The target is the nucleoid-associated protein BP1550.

Target sequence: MMKGQLAGLMRQAQQMQENMKKAQDALAEIQVEGAAGGGLVKVTMTCRHDVKRVAIDASLLGEDKDMLEDLVAAAFNDALRKAEATSQEKMASVTAGMPLPPGMKLPF

Starting minibinder: SSPNTLAGKLIKAVLERMLDRLKEILAKAPSLDKEEVKMILEFLAIVYKMAKAFGLDSVMDDAKEIRDKVLKAAENN

Here is the predicted structure of the unmutated complex.
């Protein structure tokens, strides 16, 4: 009786640990895209913040330098915000199939 | 990595429930054999490692407290 209950707890802990390893490994491969200026600047990065591309619409080249710099910063901050949100969703999946306290709701 | 994030809060709740279930099991056990002690210690190590990864100090402390009680009970076996 007790060993069966202990084995059940062990399986739950091991599954959660496995889910955590999988989620952590996946974050290096998951990409997000931040944008600013209606898409005139786009930044692509992984959830480990490895920047893959900065795309700047040609209409911005040779224009107001301060505006370009502001849009680039905004696109990076948008990408970082999305990377954080995606990372939280992925790490929350570690609890998949586990009992939750009554009344707790998943945000996704 | 933070206990205040969405993931940290969910992981905390699940780990707390797992530790509570272990406490309920142990409350009904008059003694522990060597296999049971080994299973409990392995379970607690897994819980501790996950709690540490998210900075869940209260869960880490609770797991350590249970471990110490189990080891003391095993000495009296």
């Amino acid at each position: 009786m007790m060993k069966g209950q202990l084995a059940g707890l062990m399986r739950q802990a091991q599954q959660m640990q496995e889910n955590m390893k999988k989620a952590q490994d996946a974050l290096a491969e998951i990409q997000v895209e931040g944008a600013a200026g209606g898409g005139l600047v786009k930044v692509t990065m992984t959830c480990r913040h490895d920047v893959k591309r900065v795309a700047i619409d040609a209409s911005l080249l040779g224009e107001d330098k301060d505006m370009l710099e502001d849009l680039v910063a905004a696109a990076f901050n948008d990408a970082l915000r999305k990377a954080e949100a995606t990372s939280q969703e992925k790490m929350a999946s570690v609890t998949a199939g586990m009992p939750l306290p009554p009344g707790m709701k998943l945000p996704f | 990595s933070s206990p205040n994030t969405l993931a940290g809060k969910l992981i905390k709740a699940v780990l707390e429930r797992m530790l509570d279930r272990l406490k309920e099991i142990l409350a009904k056990a008059p003694s522990l054999d060597k296999e049971e002690v080994k299973m409990i210690l392995e379970f607690l190590a897994i819980v501790y490692k996950m709690a540490k990864a998210f900075g869940l100090d209260s869960v880490m402390d609770d797991a350590k407290e249970i471990r110490d009680k189990v080891l003391k009970a095993a000495e009296n076996n």

Every structure and binding outcome described here was computed, and none was measured.

## Trial 1

The changes A7E, V14Y, E36V and F43M caused a large predicted loss. In the binder's first helix, Glu7 lacked Ala7's backbone hydrogen bond to target Gln88. Val14 had nestled against target Met16, Thr95 and Met98, whereas the bulkier Tyr14 left the latter two for the loop at Pro99, Pro101 and Met104. In the second helix, Val36 lost target Leu6 and Met43 lost target Ala13. Several fits probably suffered at once, and the starting design stayed ahead.

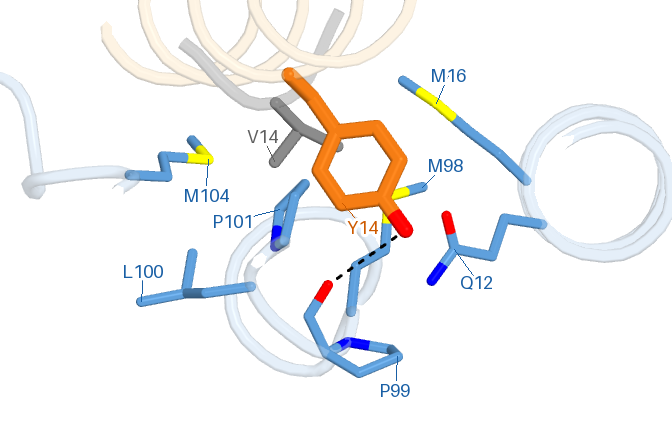
V14Y near target Met16, Met98 and Pro99, with the old side chain gray, the new one orange and target residues blue. In every panel, a dashed line is a polar contact in that particular model; some don't hold up in repeat predictions, and the text doesn't count them.

## Trial 2

With T5L, A13F, L15I and M18T, predicted affinity decreased. Leu5, just before the binder's first helix, could not form Thr5's side-chain hydrogen bond to target Gln88. The short Thr18 gave up Met18's contact with target Gln12 and Ala13, while Ile15 kept target Met16. Phe13 spread along the target loop from Met104 to Pro107, but that broader contact did not rescue the set.

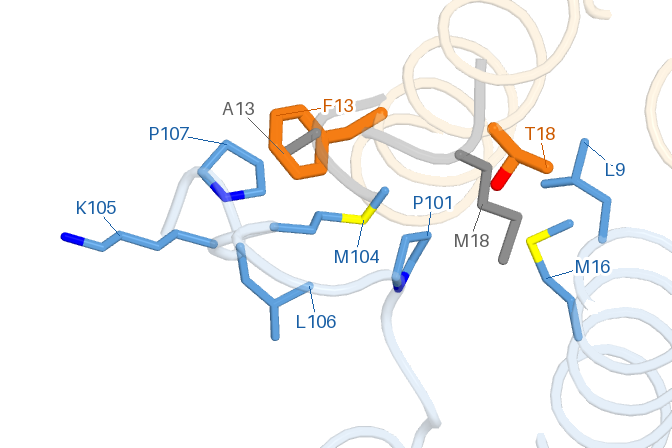
A13F and M18T with target Leu9, Met16, Pro101 and Met104 to Pro107.

## Trial 3

Combining L6K, R21I, L22Y and E36Q gave a far poorer predicted binder. Originally, binder Leu6 had touched target Pro107, Arg21 and Leu22 had met target Leu9, and Glu36 had rested against target Met2, Lys3 and Leu6. The variant could not be placed reliably on the target, so there were no new contacts to explain the result.

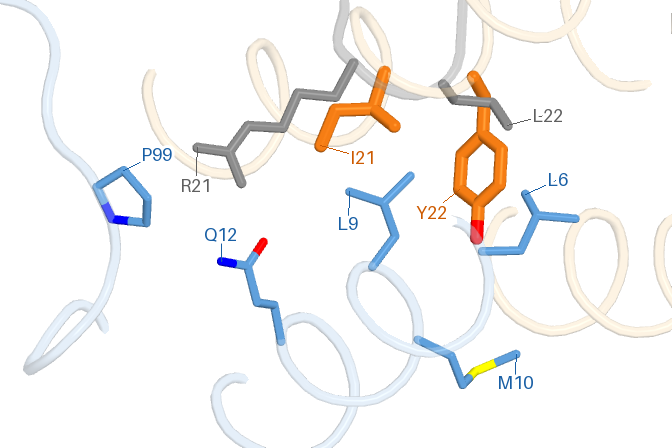
R21I and L22Y laid onto the earlier design's pose, near target Leu6, Leu9 and Gln12.

## Trial 4

The calculation strongly disfavored V14E, I40W, E42V and F43M. Binder Glu14 hydrogen-bonded to target Gln12 but lost Thr95, and it put a charge beside the nonpolar Met16 and Met98, where shedding water is likely costly. Trp40 and Val42 kept their predecessors' partners, target Leu6 and Met10 respectively. Met43 again fell short of target Ala13, and binder Asp33 lost its salt bridge to target Lys3. As in trial 1, Val14 and Phe43 had been replaced together, so either might have been important.

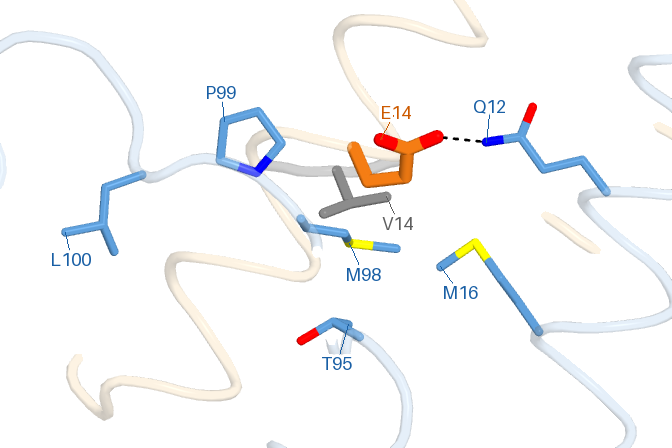
V14E among target Gln12, Met16, Thr95 and Met98.

## Trial 5

L22T, E42N and A53V left predicted affinity about the same. The smaller Thr22 only grazed target Leu9, though binder Met18 now reached that residue. Asn42 lay against target Met10 as Glu42 had, suggesting that no charge was needed there. Val53 made fuller contact with target Met20 than alanine had. These modest shifts may have cancelled out, and the starting design remained the best design so far.

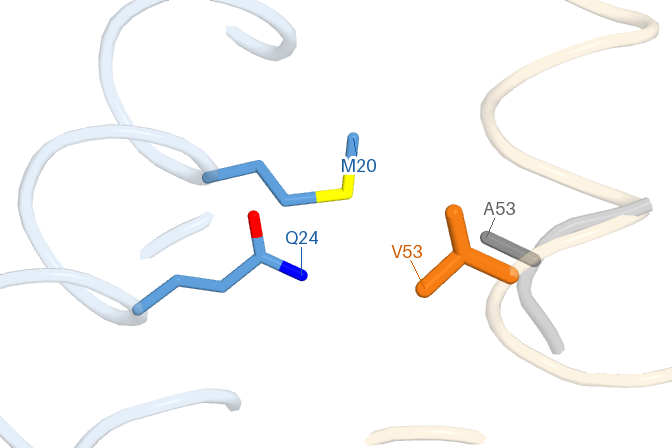
A53V beside target Met20 and Gln24.

## Trial 6

With K9R, R17N and F54Y, predicted affinity increased. Binder Asn17 kept Arg17's contact with target Pro101 and added a hydrogen bond to the backbone of Pro99. A short amide suits a proline-rich loop, whose exposed carbonyls can accept hydrogen bonds. Arg9 brushed target Pro107, where Lys9 had had no steady partner, and Tyr54 preserved Phe54's contacts with target Met20 and Met91. Binder Arg21 also gained a hydrogen bond to target Gln12.

No change was tested alone, so the credit belonged to the set. All three were carried forward in the new best design so far.

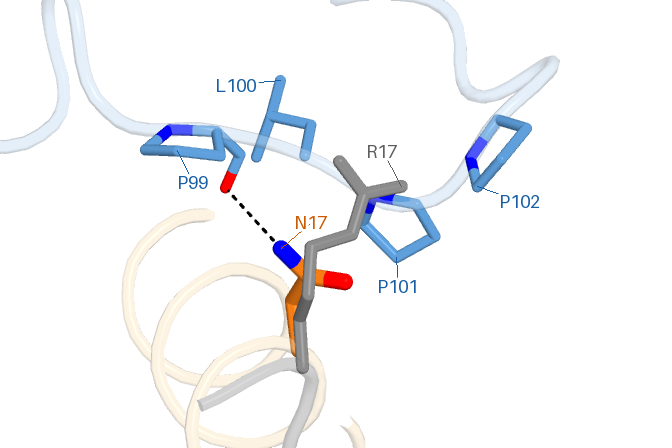
R17N beside the target loop from Pro99 to Pro102.

## Trial 7

L6R, I25M and E36D brought neither a predicted gain nor a loss. Binder Leu6 had sat against target Ala92, Pro107 and Phe108, while Arg6 only skimmed that region. Met25 kept target Gln5, Leu6 and Leu9 but lost Met2. The shorter Asp36 traded Glu36's contact with target Met2 and Leu6 for a salt bridge to Lys3, which may have offset the looser packing. The trial 6 design was retained.

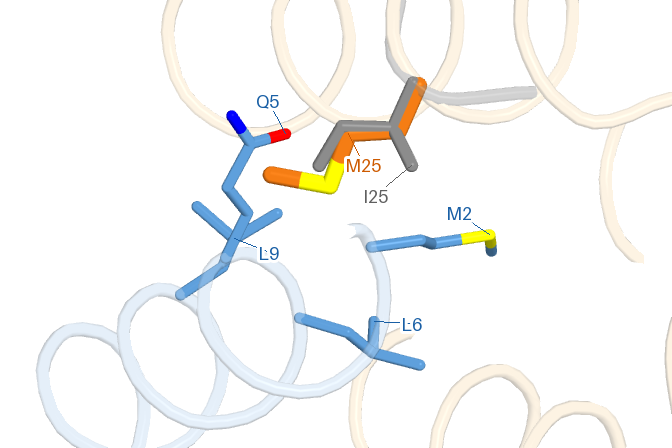
I25M with target Met2, Gln5, Leu6 and Leu9.

## Trial 8

The calculation was indifferent to A13G, R21Q, M39L and K64M. Binder Gly13 weakened Ala13's contact with target Met104. Gln21 still met target Leu9 but lacked arginine's hydrogen bond to Gln12. Leu39 lightly touched target Leu6 and Met10, where Met39 had leaned on Leu6 and Ala7. Position 64, in the third helix, had no steady partner either way. Binder Asn17 also lost its bond to target Pro99, so that bond seemed dispensable, at least in this combination.

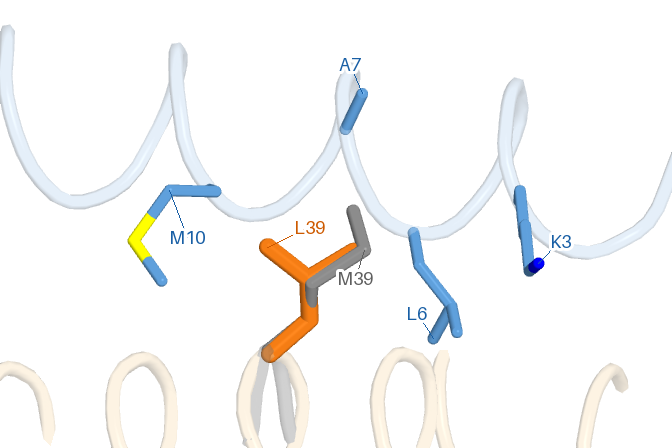
M39L near target Lys3, Leu6, Ala7 and Met10.

## Trial 9

R21Q, E35D and K49V made little difference to predicted affinity. Binder Gln21 again kept target Leu9 without bonding to Gln12. Asp35 preserved Glu35's salt bridge to target Lys3, suggesting that either acid could serve. Val49, like Lys49, was only marginally in contact with target Gln17. None of these changes was kept.

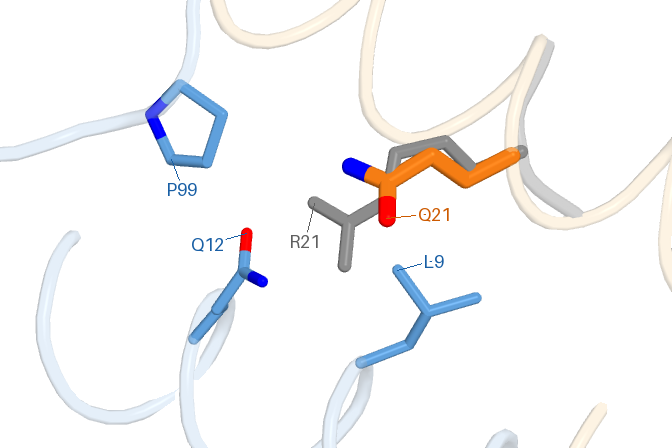
R21Q near target Leu9, Gln12 and Pro99.

## Trial 10

A predicted loss followed T5S, L10Y and R21V. Binder Leu10 had fitted against target Ala92, Thr95 and Pro107. Tyr10 hydrogen-bonded to the Thr95 backbone and reached Met98, Leu100, Leu106 and Phe108, but left Ala92. Meanwhile, both Ser5 and the Ala7 backbone lost their hold on target Gln88, and Val21 could not bond to Gln12. The large ring may have pushed the start of the binder's first helix away from the target.

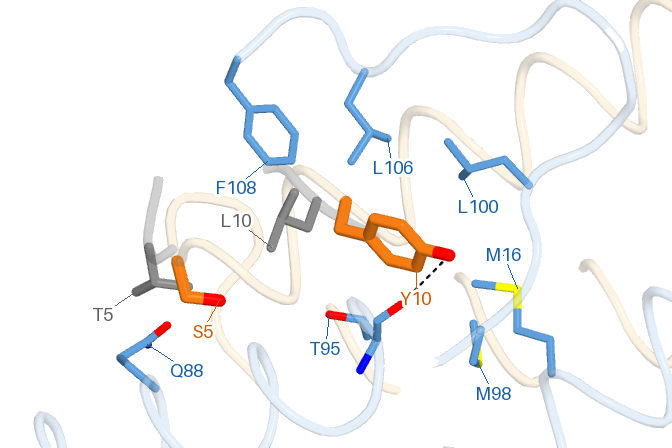
L10Y and T5S with target Gln88, Thr95, Met98, Leu100 and Phe108.

## Trial 11

Predicted affinity held roughly steady with L6E, I25G, E42A and Y54W. Of binder Leu6's partners, Glu6 kept only target Pro107. Gly25 gave up most of isoleucine's contact with the target's N-terminal helix, although binder Leu26 picked up Met2. Ala42 hardly reached target Met10, and Trp54 covered target Met20 and Met91 as tyrosine had. The contacts did not explain why so much lost packing cost so little. The trial 6 design stayed in place.

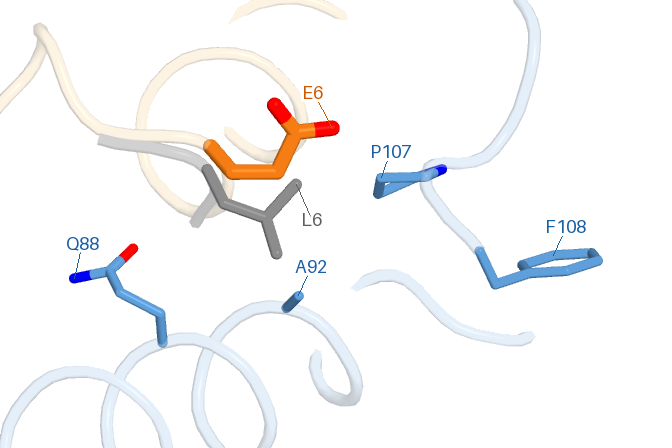
L6E near target Gln88, Ala92, Pro107 and Phe108.

## Trial 12

R21W, E35S and I46V yielded a poorer predicted binder. Trp21 kept target Leu9 and added Pro101 and Pro102, but dropped the hydrogen bond to Gln12. Ser35 reduced the salt bridge with target Lys3 to a hydrogen bond, while Val46 kept Ile46's partners, target Ala13 and Gln17. Binder Ala7 also lost its backbone bond to target Gln88. Since glutamine at 21 had been tolerated without the Gln12 bond, the ring's bulk or the other losses were likelier causes.

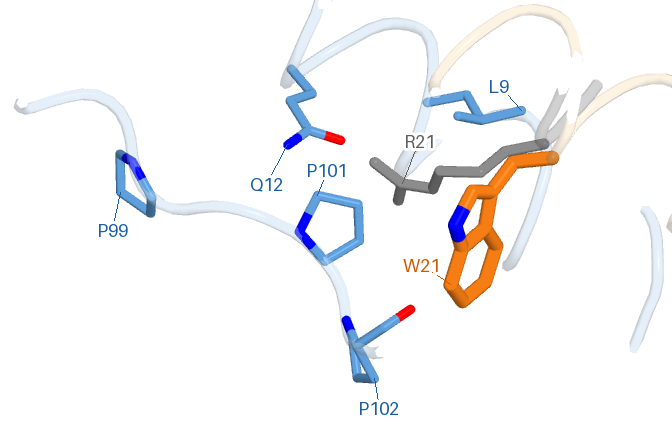
R21W with target Leu9, Gln12, Pro101 and Pro102.

## Trial 13

T5Y, R21H, L22S and I25M were disfavored by the calculation. Binder Tyr5 made no lasting contact in place of threonine's bond to target Gln88. His21 kept target Leu9 but not Gln12, the small polar Ser22 scarcely reached Leu9, and Met25 again lost target Met2. Binder Tyr54 gained a hydrogen bond to target Gln24, yet loosening at both ends of the first helix may have outweighed it.

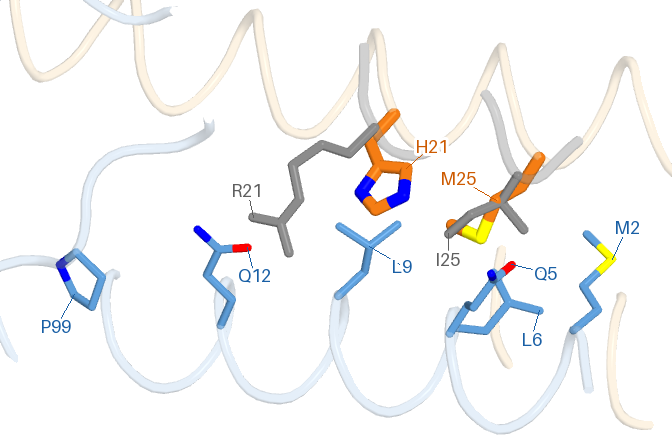
I25M and R21H with target Met2, Gln5, Leu6, Leu9 and Gln12.

## Trial 14

L6K, L10A, M39L and A53Q produced a predicted gain. Binder Lys6 narrowed leucine's contacts to target Phe108, a ring that can accommodate lysine's long carbon chain. Ala10 gave up target Thr95 and Pro107, kept Ala92 and gained Phe108, while binder Ala7 added packing against target Gln88. Less bulk at position 10 may have let the helix settle more snugly, which would fit the opposite result with tyrosine.

Leu39 again made light contact with target Leu6 and Met10, and Gln53 just reached target Met20 and Gln24. L6K had also appeared in the large predicted loss of trial 3, showing how much accompanying changes mattered. All four were carried forward in the new best design so far.

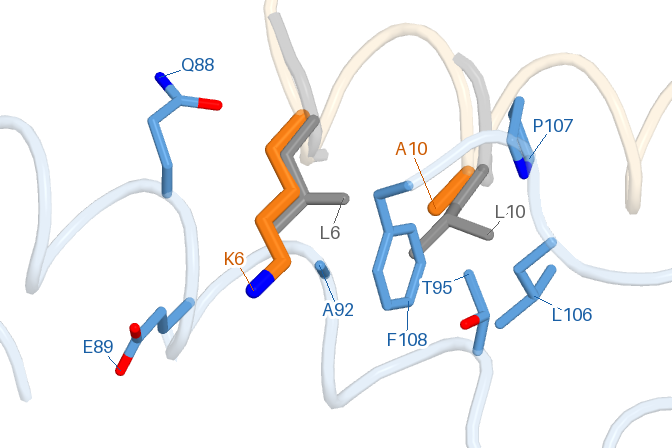
L10A and L6K with target Gln88, Ala92, Thr95, Pro107 and Phe108.

## Trial 15

After T5G, M18L and R21Q, predicted affinity was essentially unchanged. Binder Gly5 only brushed target Gln88, so threonine's hydrogen bond appeared not to be essential while the Ala7 backbone bond remained. Leu18 kept target Gln12 and Ala13 but lost Met16. Gln21 once more held target Leu9 without bonding to Gln12. The trial 14 design was retained.

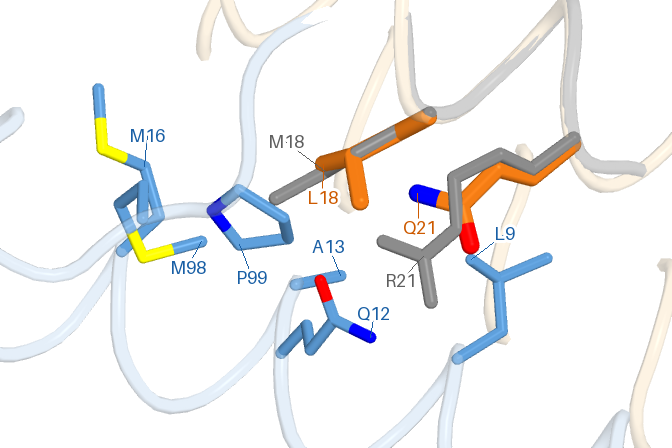
M18L and R21Q with target Leu9, Gln12, Ala13 and Met16.

## Trial 16

Predicted affinity decreased with T5S, A7P, L22F and E36D. Binder Pro7 kept alanine's packing against target Gln88, Met91 and Ala92, but proline has no backbone NH to donate, and the hydrogen bond to Gln88 disappeared. Ser5 lost threonine's bond to the same residue, so the start of the helix may have been poorly anchored. Phe22 added target Leu6 to Leu9, while Asp36 lost target Leu6 and formed a salt bridge with Lys3.

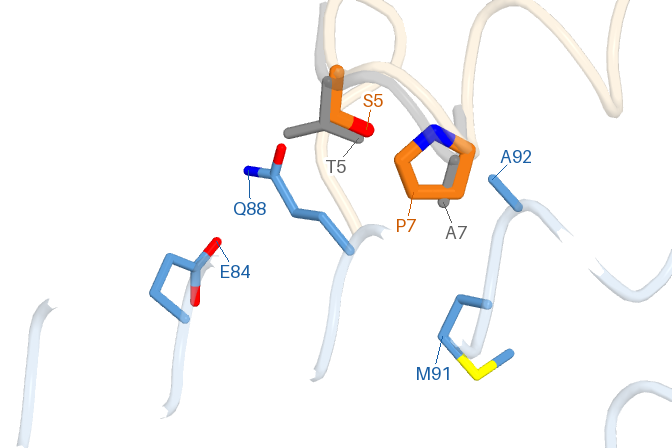
A7P and T5S with target Glu84, Gln88, Met91 and Ala92.

## The resulting design

The best design overall came from trial 14. It was a better predicted binder than the start and carried L6K, K9R, L10A, R17N, M39L, A53Q and F54Y.

Final sequence: SSPNTKAGRAIKAVLENMLDRLKEILAKAPSLDKEEVKLILEFLAIVYKMAKQYGLDSVMDDAKEIRDKVLKAAENN

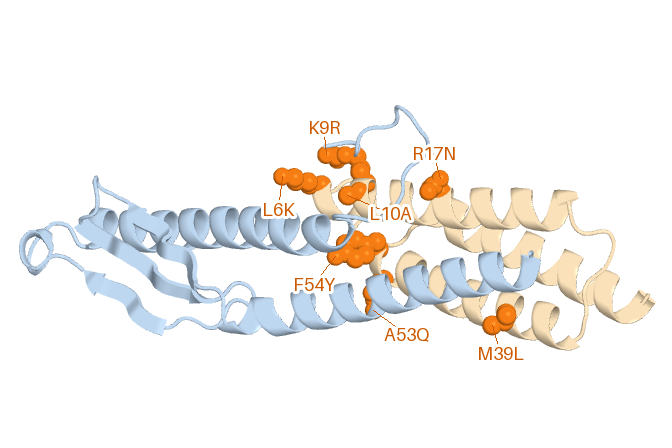
The whole final complex, with the target pale blue, the binder pale orange and side chains that differ from the start as orange spheres.

## What the predictions favor

The predictions favored a mostly nonpolar face across the binder's first two helices. Val14 met target Met16, Thr95 and Met98, Phe43 met target Leu9, Met10 and Ala13, and both are worth keeping, though they were only ever replaced together. Binder Ile11, Leu15, Met18, Ile46 and Met50 filled out the surface along the target's N-terminal helix, with an aromatic residue at 54 against target Met20.

Near target Gln88 and Ala92, alanines at binder positions 7 and 10 belonged to the favored design. Variants that lost the position 7 backbone bond to Gln88 were consistently poorer predicted binders. Polar residues suited the edges: Asn17 beside target Pro99, arginine or glutamine at 21 near target Leu9 and Gln12, and acids at 33, 35 and 36 around target Lys3. Positions 6, 25 and 42 tolerated varied side chains in some combinations.

The changes to avoid, each seen only in disfavored sets, were aromatic rings at 10, 13, 14, 21 or 22, an acid at 7 or 14, proline at 7, and loss of the negative charge at 35 or 36. Against this target, the predictions favored compact side chains that preserved the fit over larger ones that merely reached more residues.